# Editing a nanobody against ribosomal protein S8

The surface this nanobody covers is mostly loops, with a little strand and a charged piece of helix. It belongs to the 30S ribosomal protein S8 from Nanoarchaeota. All structures and changes in binding here come from computation, not measurement.

The target sequence: MVDIINDFFSHATNCINVGKREVEFNYYNKLLLNILEKLKEYKFVEEYKTEGKKIIARFSEYFNFGKAIHPRYPVSYKELEKYEKRYLPASGFGILLVSTNKGIKTNEECKREKIGGVLVAVVY

The starting nanobody: EVQLVESGGGVVQPGGSLRLSCVASRITLSNRNIAWYRQTPGNQRDWLATILGNGEIYYADSVKGRFTVSRDNAKNTVYLQMNSLRPEDTALYYCRDISDDYWGQGTLVTVSS

Folding the sequences together gives this model.
Amino acid sequence: MVDIINDFFSHATNCINVGKREVEFNYYNKLLLNILEKLKEYKFVEEYKTEGKKIIARFSEYFNFGKAIHPRYPVSYKELEKYEKRYLPASGFGILLVSTNKGIKTNEECKREKIGGVLVAVVY
Amino acid sequence: EVQLVESGGGVVQPGGSLRLSCVASRITLSNRNIAWYRQTPGNQRDWLATILGNGEIYYADSVKGRFTVSRDNAKNTVYLQMNSLRPEDTALYYCRDISDDYWGQGTLVTVSS
Repeated sequence: MVDIINDFFSHATNCINVGKREVEFNYYNKLLLNILEKLKEYKFVEEYKTEGKKIIARFSEYFNFGKAIHPRYPVSYKELEKYEKRYLPASGFGILLVSTNKGIKTNEECKREKIGGVLVAVVY
Repeated sequence: EVQLVESGGGVVQPGGSLRLSCVASRITLSNRNIAWYRQTPGNQRDWLATILGNGEIYYADSVKGRFTVSRDNAKNTVYLQMNSLRPEDTALYYCRDISDDYWGQGTLVTVSS
């Protein structure tokens, strides 16, 4: 099955690597839109919009890398440190994105709110 | 005080179906993130499926297409519908409240070869 989240982040990373911060992508789903809204909140994305089936996102200089996490493992907030060590390059650097019953949350939000969900992506 | 209770396990022939139930005492499941796991003797628990309180559903590749998770809020119950059962599906099946890390005691499923 096509992984829209990973395809988007691969495309975005390729764009950033050639100095292009405005990224167009021809497919999206609700999960991707929810991820982008959280990335905007965390200043990885300056703005994004949809035009039909296309998404246009402008990434800030804080964005270096994004990747989908597979499989979508369920995680308690108590388990997040294990995944932080596995996926993040350094303590306190970057975020894990978790799909929860209250929307997309970061690893730190999940720990503060004591909520779990499924791991969906890493961004730093 | 909080208890999750699985039921619906039993003995079934290969190719058969079972529906497992997960019911909670003293909490409602309607907004909770619930996952199903299974365990064979001497092994760690394997994740099978997750239903989030917002209705999003995720499956492990090993059961995708054969197992379906659902929620019935009126009955305060989360279900695991298991179809096309194989001898390899023989295990003790657990439900888990992911956020608060509550586990049930498990229900045994045996698929005779």

Numbering runs sequentially along each chain, without an antibody scheme. Each trial edits the best binder so far, called the parent sequence.

## Trial 1: I98K

Relative to the parent sequence, I98K greatly weakens the predicted association. The binder's I98, in CDR3, rests against target P74, V75 and G116. With lysine, the model finds no reliable placement, plausibly because a charge is costly to bury against this largely nonpolar patch. The edit is dropped.

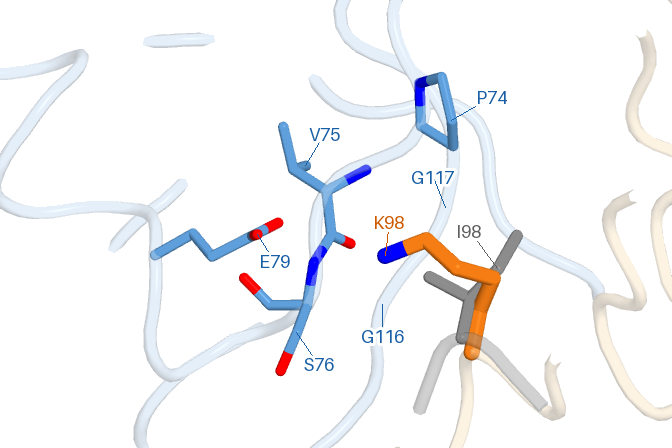
I98K laid onto the parent's pose near target P74, V75 and G116, with the old side chain gray, the new one orange and target residues blue. These views use one predicted model apiece and draw its polar contacts as dashes; a bond that most other predictions lack is treated as absent in the text.

## Trial 2: N33Y and I98V

The N33Y, I98V variant is predicted to be highly beneficial. In CDR1, N33 hydrogen bonds to target N101 and the G116 backbone. Tyrosine reaches further, lying against target S99, T100, N101, G117 and V118 and hydrogen bonding to S99 and the T100 backbone. The smaller V98 meets target P74 and G117.

Binder S99 gains a backbone-to-backbone bond with target G116, while CDR2 loses some packing. The ring's broad coverage may explain the gain, but the edits are not separated. Both carry forward.

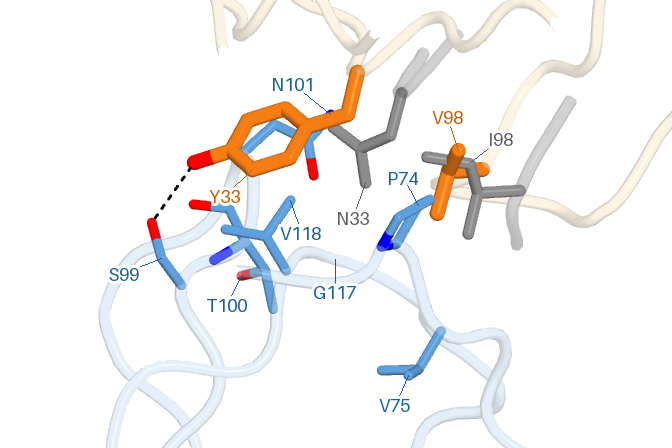
N33Y and I98V with target P74, S99, T100, N101 and V118.

## Trial 3: T50Q and Y58H

T50Q and Y58H make the modelled binding far worse. In CDR2, T50 only grazes target P74 and V118, while Y58 leans on target R72 and hydrogen bonds to it. The variant has no dependable pose to show which edit is responsible, and the parent sequence stays.

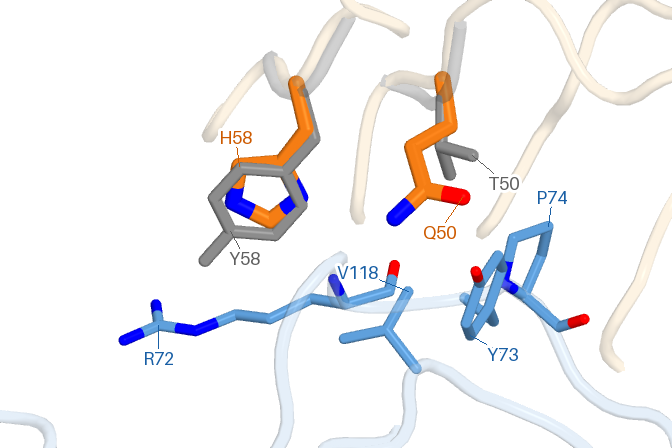
T50Q and Y58H laid onto the parent's pose beside target R72, P74 and V118.

## Trial 4: N31R, Y33R, Y58Q and D100N

The N31R, Y33R, Y58Q, D100N variant is expected to engage the target far less strongly than the parent sequence. Binder N31 and D100 only brush target N101 and K114, respectively, but both tyrosines supply packing and hydrogen bonds. Losing their rings while adding positive charge may be why no convincing complex emerges. The set is discarded.

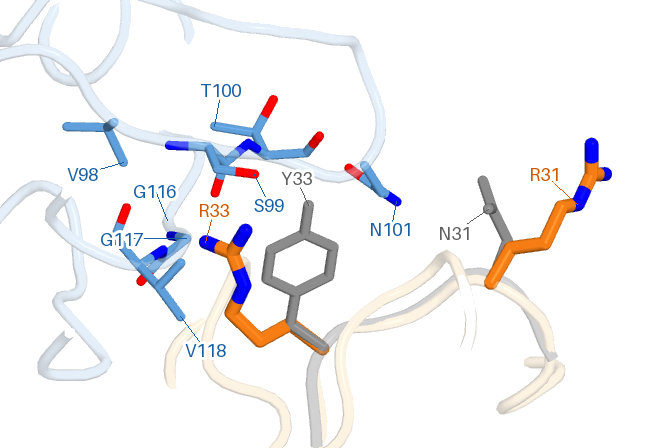
Y33R and N31R overlaid on the parent's pose near target S99, T100 and N101.

## Trial 5: S30R, Y33N, I57E and D101N

With S30R, Y33N, I57E and D101N, the computed complex weakens sharply. Binder positions 30 and 57 make no steady contact before or after. Asparagine at 33 retreats to target N101 and the G116 backbone, and neutralizing binder D101 removes its salt bridge to target K78 and its contact with target S76.

The pose also shifts, costing CDR3 contacts with target G116 and G117. Positions 33 and 101 are the likelier causes, and nothing is kept.

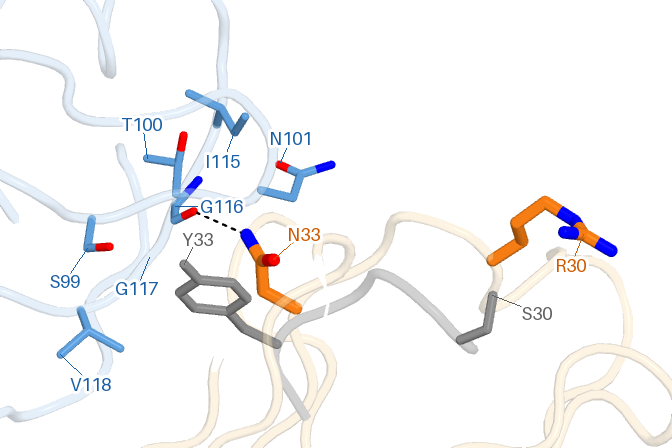
Y33N and S30R with target S99, N101, G116 and V118.

## Trial 6: R32I, N54D, Y58F and V98I

Compared with the parent sequence, R32I, N54D, Y58F and V98I weaken the predicted association. Position 32 loses a faint contact with target N101, and position 54 stays unengaged. Phenylalanine at 58 still lies against target R72 but lacks the hydroxyl to hydrogen bond with it. I98 adds contact with target G116, yet the set as a whole loses ground and is dropped.

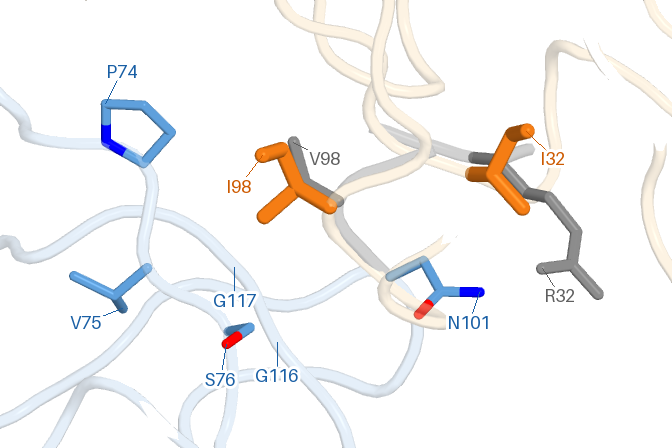
V98I and R32I with target P74, N101, G116 and G117.

## Trial 7: S99Y and D101A

For S99Y with D101A, the computed verdict is strongly detrimental. Binder S99 pairs its backbone with that of target G116, and binder D101 meets target S76 and K78. Alanine cannot form a salt bridge, and tyrosine might crowd the backbone pairing, though the new pose is too uncertain to tell. The parent sequence stands.

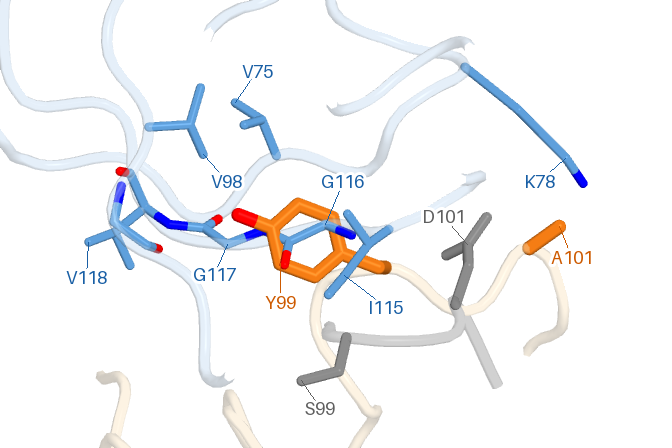
S99Y and D101A laid onto the parent's pose near target K78, I115 and G116.

## Trial 8: R32K, T50Q, Y58I and S99N

R32K, T50Q, Y58I and S99N are predicted to make the nanobody bind better. N99 keeps the backbone pairing with target G116, and its longer, amide-tipped side chain adds hydrogen bonds to target N101 and the G116 backbone. Q50 reaches target P74 and bonds to the backbone of target R72.

I58 keeps contact with that arginine without tyrosine's hydrogen bond, while binder E56 gains a salt bridge to it. K32, like the arginine it replaces, only skims target N101. No single edit can take the credit, and all four carry forward.

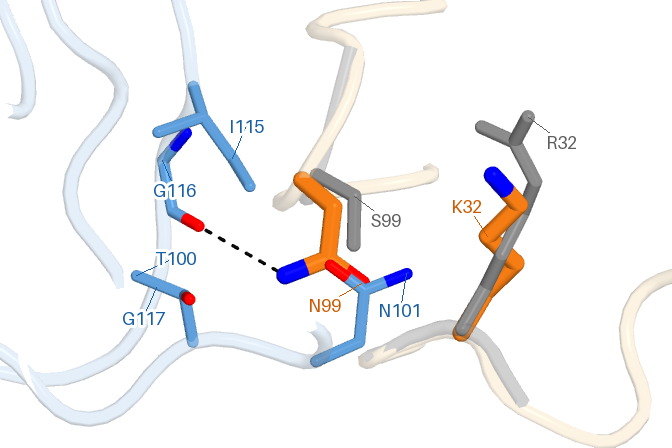
S99N and R32K with target N101, I115 and G116.

## Trial 9: Q50W

The Q50W variant is modelled as engaging the target much less strongly than the parent sequence. Tryptophan retains glutamine's contact with target P74 and its bond to the R72 backbone, and adds packing against target R72 and V118. These contacts do not explain the loss, though the ring may be too bulky to fit comfortably. The edit is dropped.

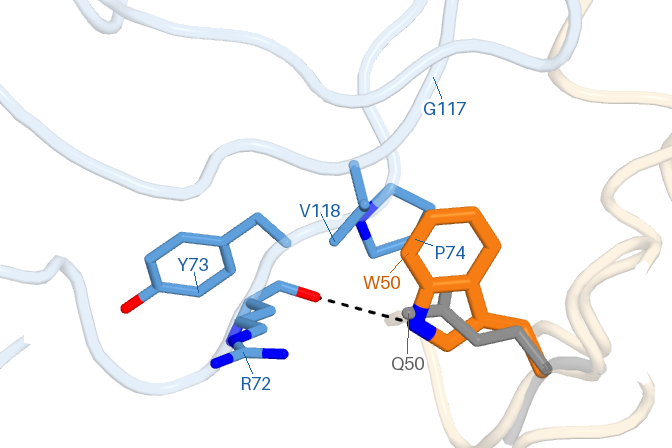
Q50W with target R72, P74 and V118.

## Trial 10: Y33F and R96K

Owing to Y33F and R96K, the predicted complex weakens greatly. Both edits look conservative, but phenylalanine lacks the hydroxyl that bonds to target S99 and T100. Lysine has less reach and fewer hydrogen bond donors than binder R96, which engages target S76 and E79. Either change could account for the lack of a settled pose, and neither is kept.

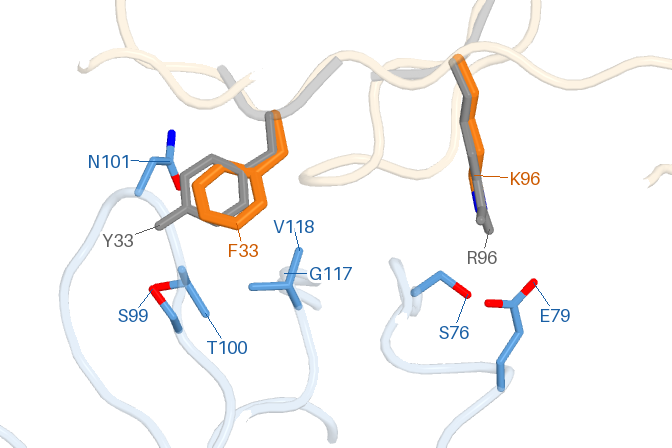
Y33F and R96K overlaid on the parent's pose near target S76, E79, S99 and T100.

## Trial 11: N31M, L52K, I58L and V98L

Against the parent sequence, N31M, L52K, I58L and V98L severely weaken the modelled association. Binder N31 and L52 make only glancing contacts, whereas I58 meets target R72 and V98 nestles against target P74, V75 and G117. Leucine may fit that patch poorly, or K52 may bring charge too near target V118. Without a trustworthy pose these remain guesses, and the set is discarded.

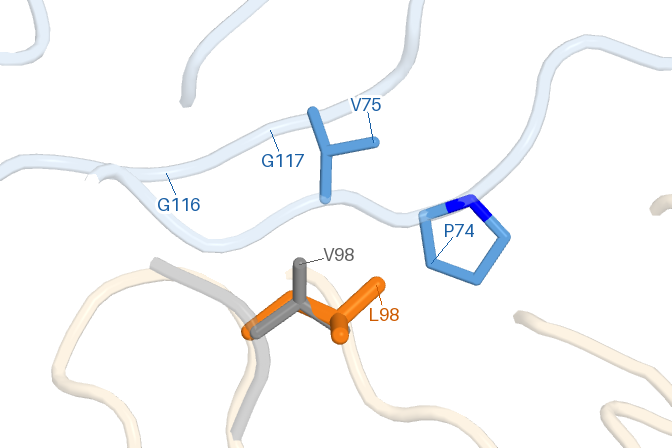
V98L laid onto the parent's pose beside target P74, V75 and G117.

## Trial 12: K32R, Y33H, Q50T and N99S

The K32R, Y33H, Q50T, N99S variant is predicted to be very detrimental. Histidine keeps contact with target G117 and V118 and bonds to the target's S99 backbone, but covers less surface than tyrosine. Serine at 99 gives up the bond to target N101, T50 loses the bond to target R72, and position 32 remains marginal. Binder D101 also loses its salt bridge to target K78. The cost cannot be assigned to one edit, and the parent sequence stays.

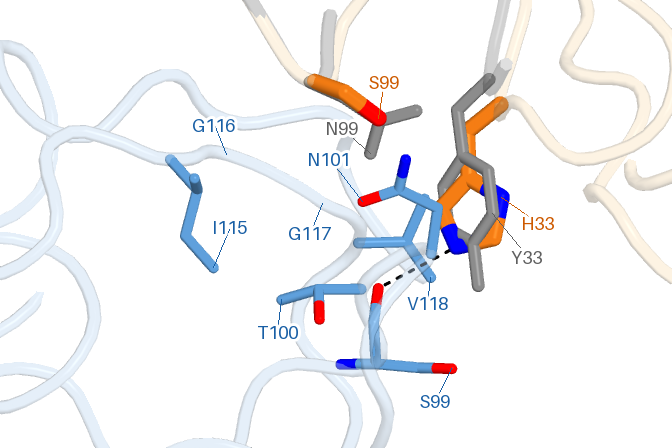
Y33H and N99S with target S99, N101, G116 and V118.

## Trial 13: Q50Y, L52I, N99R and D101S

Q50Y, L52I, N99R and D101S make the expected binding far worse. L52 has little contact to lose, but the other edits add bulk beside target P74, replace the amide that bonds to target N101, and remove the charge facing target K78. Any of these could contribute, as the variant cannot be placed reliably. None is retained.

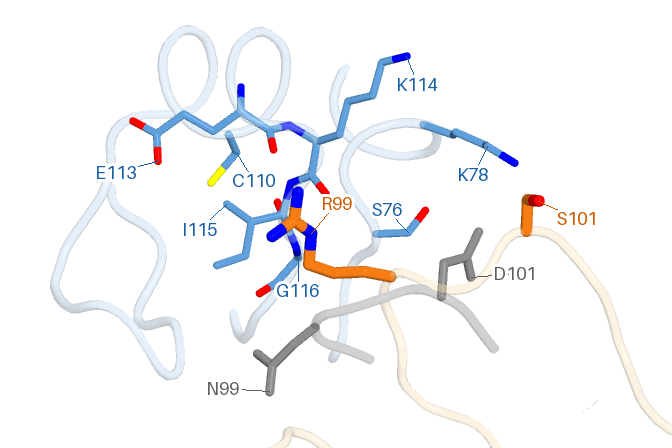
N99R and D101S overlaid on the parent's pose near target S76, K78 and G116.

## Trial 14: L52W and D101T

The L52W, D101T variant is predicted to engage the target far less strongly than the parent sequence. A large ring replaces a leucine that just reaches target V118, and threonine cannot reproduce aspartate's salt bridge with target K78. Crowding and lost charge pairing are both plausible, but the pose is uncertain. Both edits are dropped.

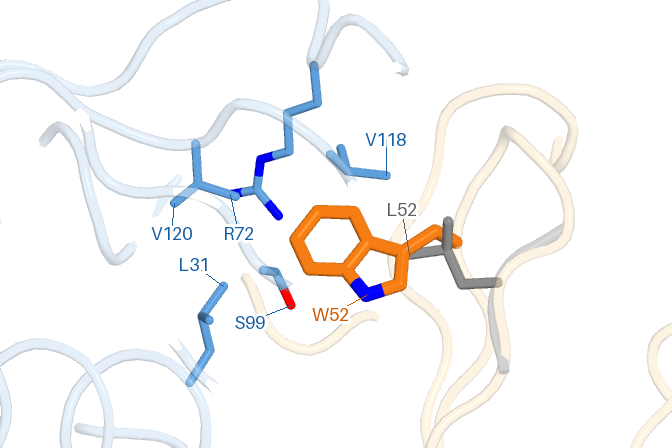
L52W with target R72, S99 and V118.

## Trial 15: R96N

Owing to R96N alone, the computed complex becomes much weaker. Binder R96 hydrogen bonds to target S76 and forms a salt bridge with E79 on the target's helix. Short, neutral asparagine yields no credible pose, which suggests that this position needs reach, positive charge or both. Arginine stays.

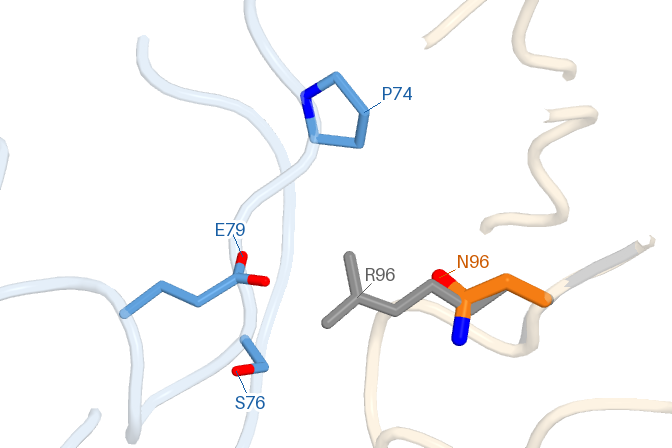
R96N laid onto the parent's pose beside target P74, S76 and E79.

## Trial 16: Y33H, I58Q, V98A and N99D

Relative to the parent sequence, Y33H, I58Q, V98A and N99D greatly weaken the predicted association. They shrink the ring over target S99 to N101, put a polar group against target R72, trim the packing at target P74, and swap a hydrogen bond donor for a negative charge near target G116. No clear pose emerges to separate these effects, and the set is discarded.

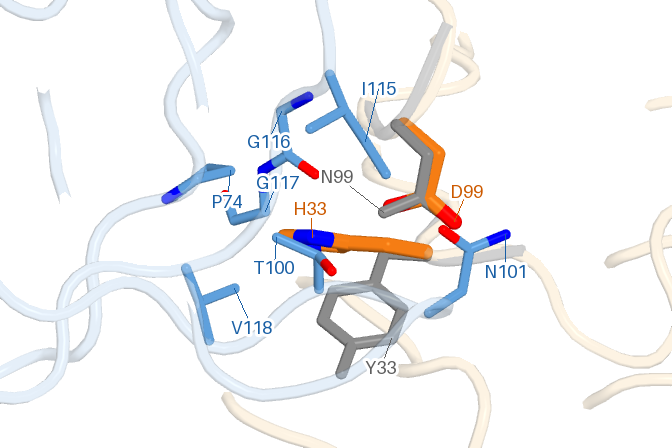
Y33H and N99D overlaid on the parent's pose near target T100, N101 and G116.

## Trial 17: Q50T

For Q50T, the computed verdict is beneficial. Threonine gives up glutamine's hydrogen bond to the target's R72 backbone and only grazes target P74 and V118, so the contacts do not explain the gain. A compact side chain may simply fit with less strain, consistent with the tryptophan and tyrosine variants.

This return to the starting residue carries forward. It suggests that trial 8 gained despite T50Q, and that trial 12 suffered from its other edits.

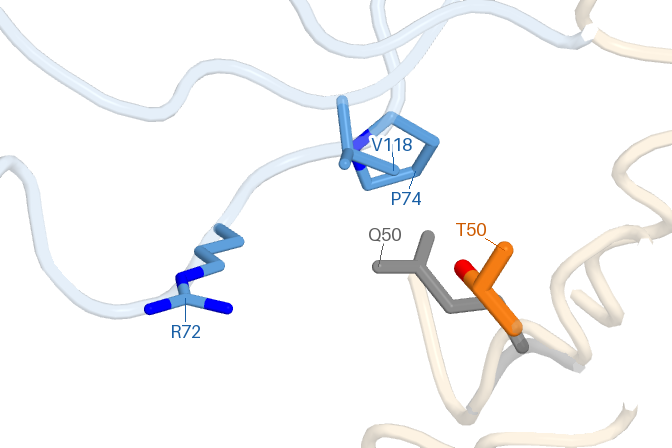
Q50T with target R72, P74 and V118.

## Trial 18: R96K and D101N

R96K and D101N make the modelled binding worse. Arginine's salt bridge with target E79 gives way to faint lysine contacts with target S76 and E79. Binder position 101 rests against target S76 both before and after. That points to R96K as the likelier cause and hints that charge alone is insufficient there. Neither edit is kept.

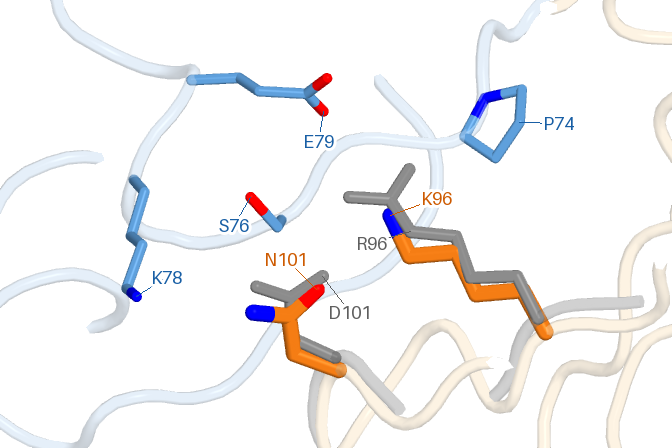
D101N and R96K with target S76, K78 and E79.

## What this target wants

The best design comes from trial 17. It carries R32K, N33Y, Y58I, I98V and S99N, has a confidently modelled interface, and is predicted to bind far better than the start.

Its sequence: EVQLVESGGGVVQPGGSLRLSCVASRITLSNKYIAWYRQTPGNQRDWLATILGNGEIIYADSVKGRFTVSRDNAKNTVYLQMNSLRPEDTALYYCRDVNDDYWGQGTLVTVSS

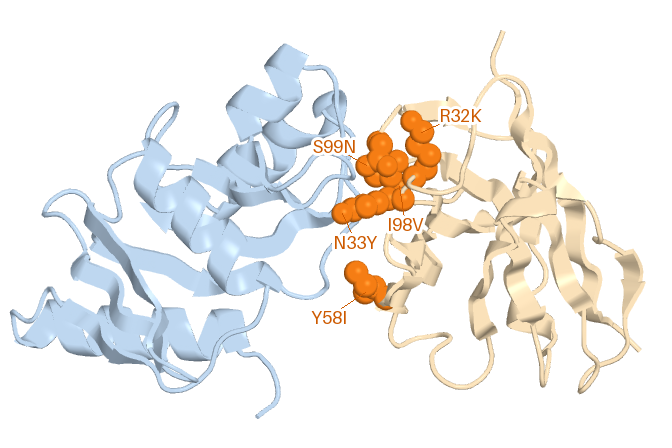
The final complex, with the target pale blue, the binder pale orange and side chains that differ from the start as orange spheres.

The predictions favor tyrosine at binder position 33, where its ring covers target S99 to N101, G117 and V118 and its hydroxyl makes hydrogen bonds. In CDR3, they favor arginine at 96 to reach target E79, a small hydrophobic valine at 98 against target P74, and asparagine at 99 to bond with target N101 and G116. Aspartate at 101 also looks worth keeping, though its salt bridge with target K78 comes and goes. The preferences at 33, 99 and 101, and for valine at 98, rest on combined edits.

Around this core, binder A35 and W47 cover target P74, L52 meets target V118, and I58 lies along target R72. The predictions favor a compact threonine at 50, even over residues that make more contacts. They argue against bulk at 50, a buried charge at 98, and giving up the tyrosine at 33 or the arginine at 96.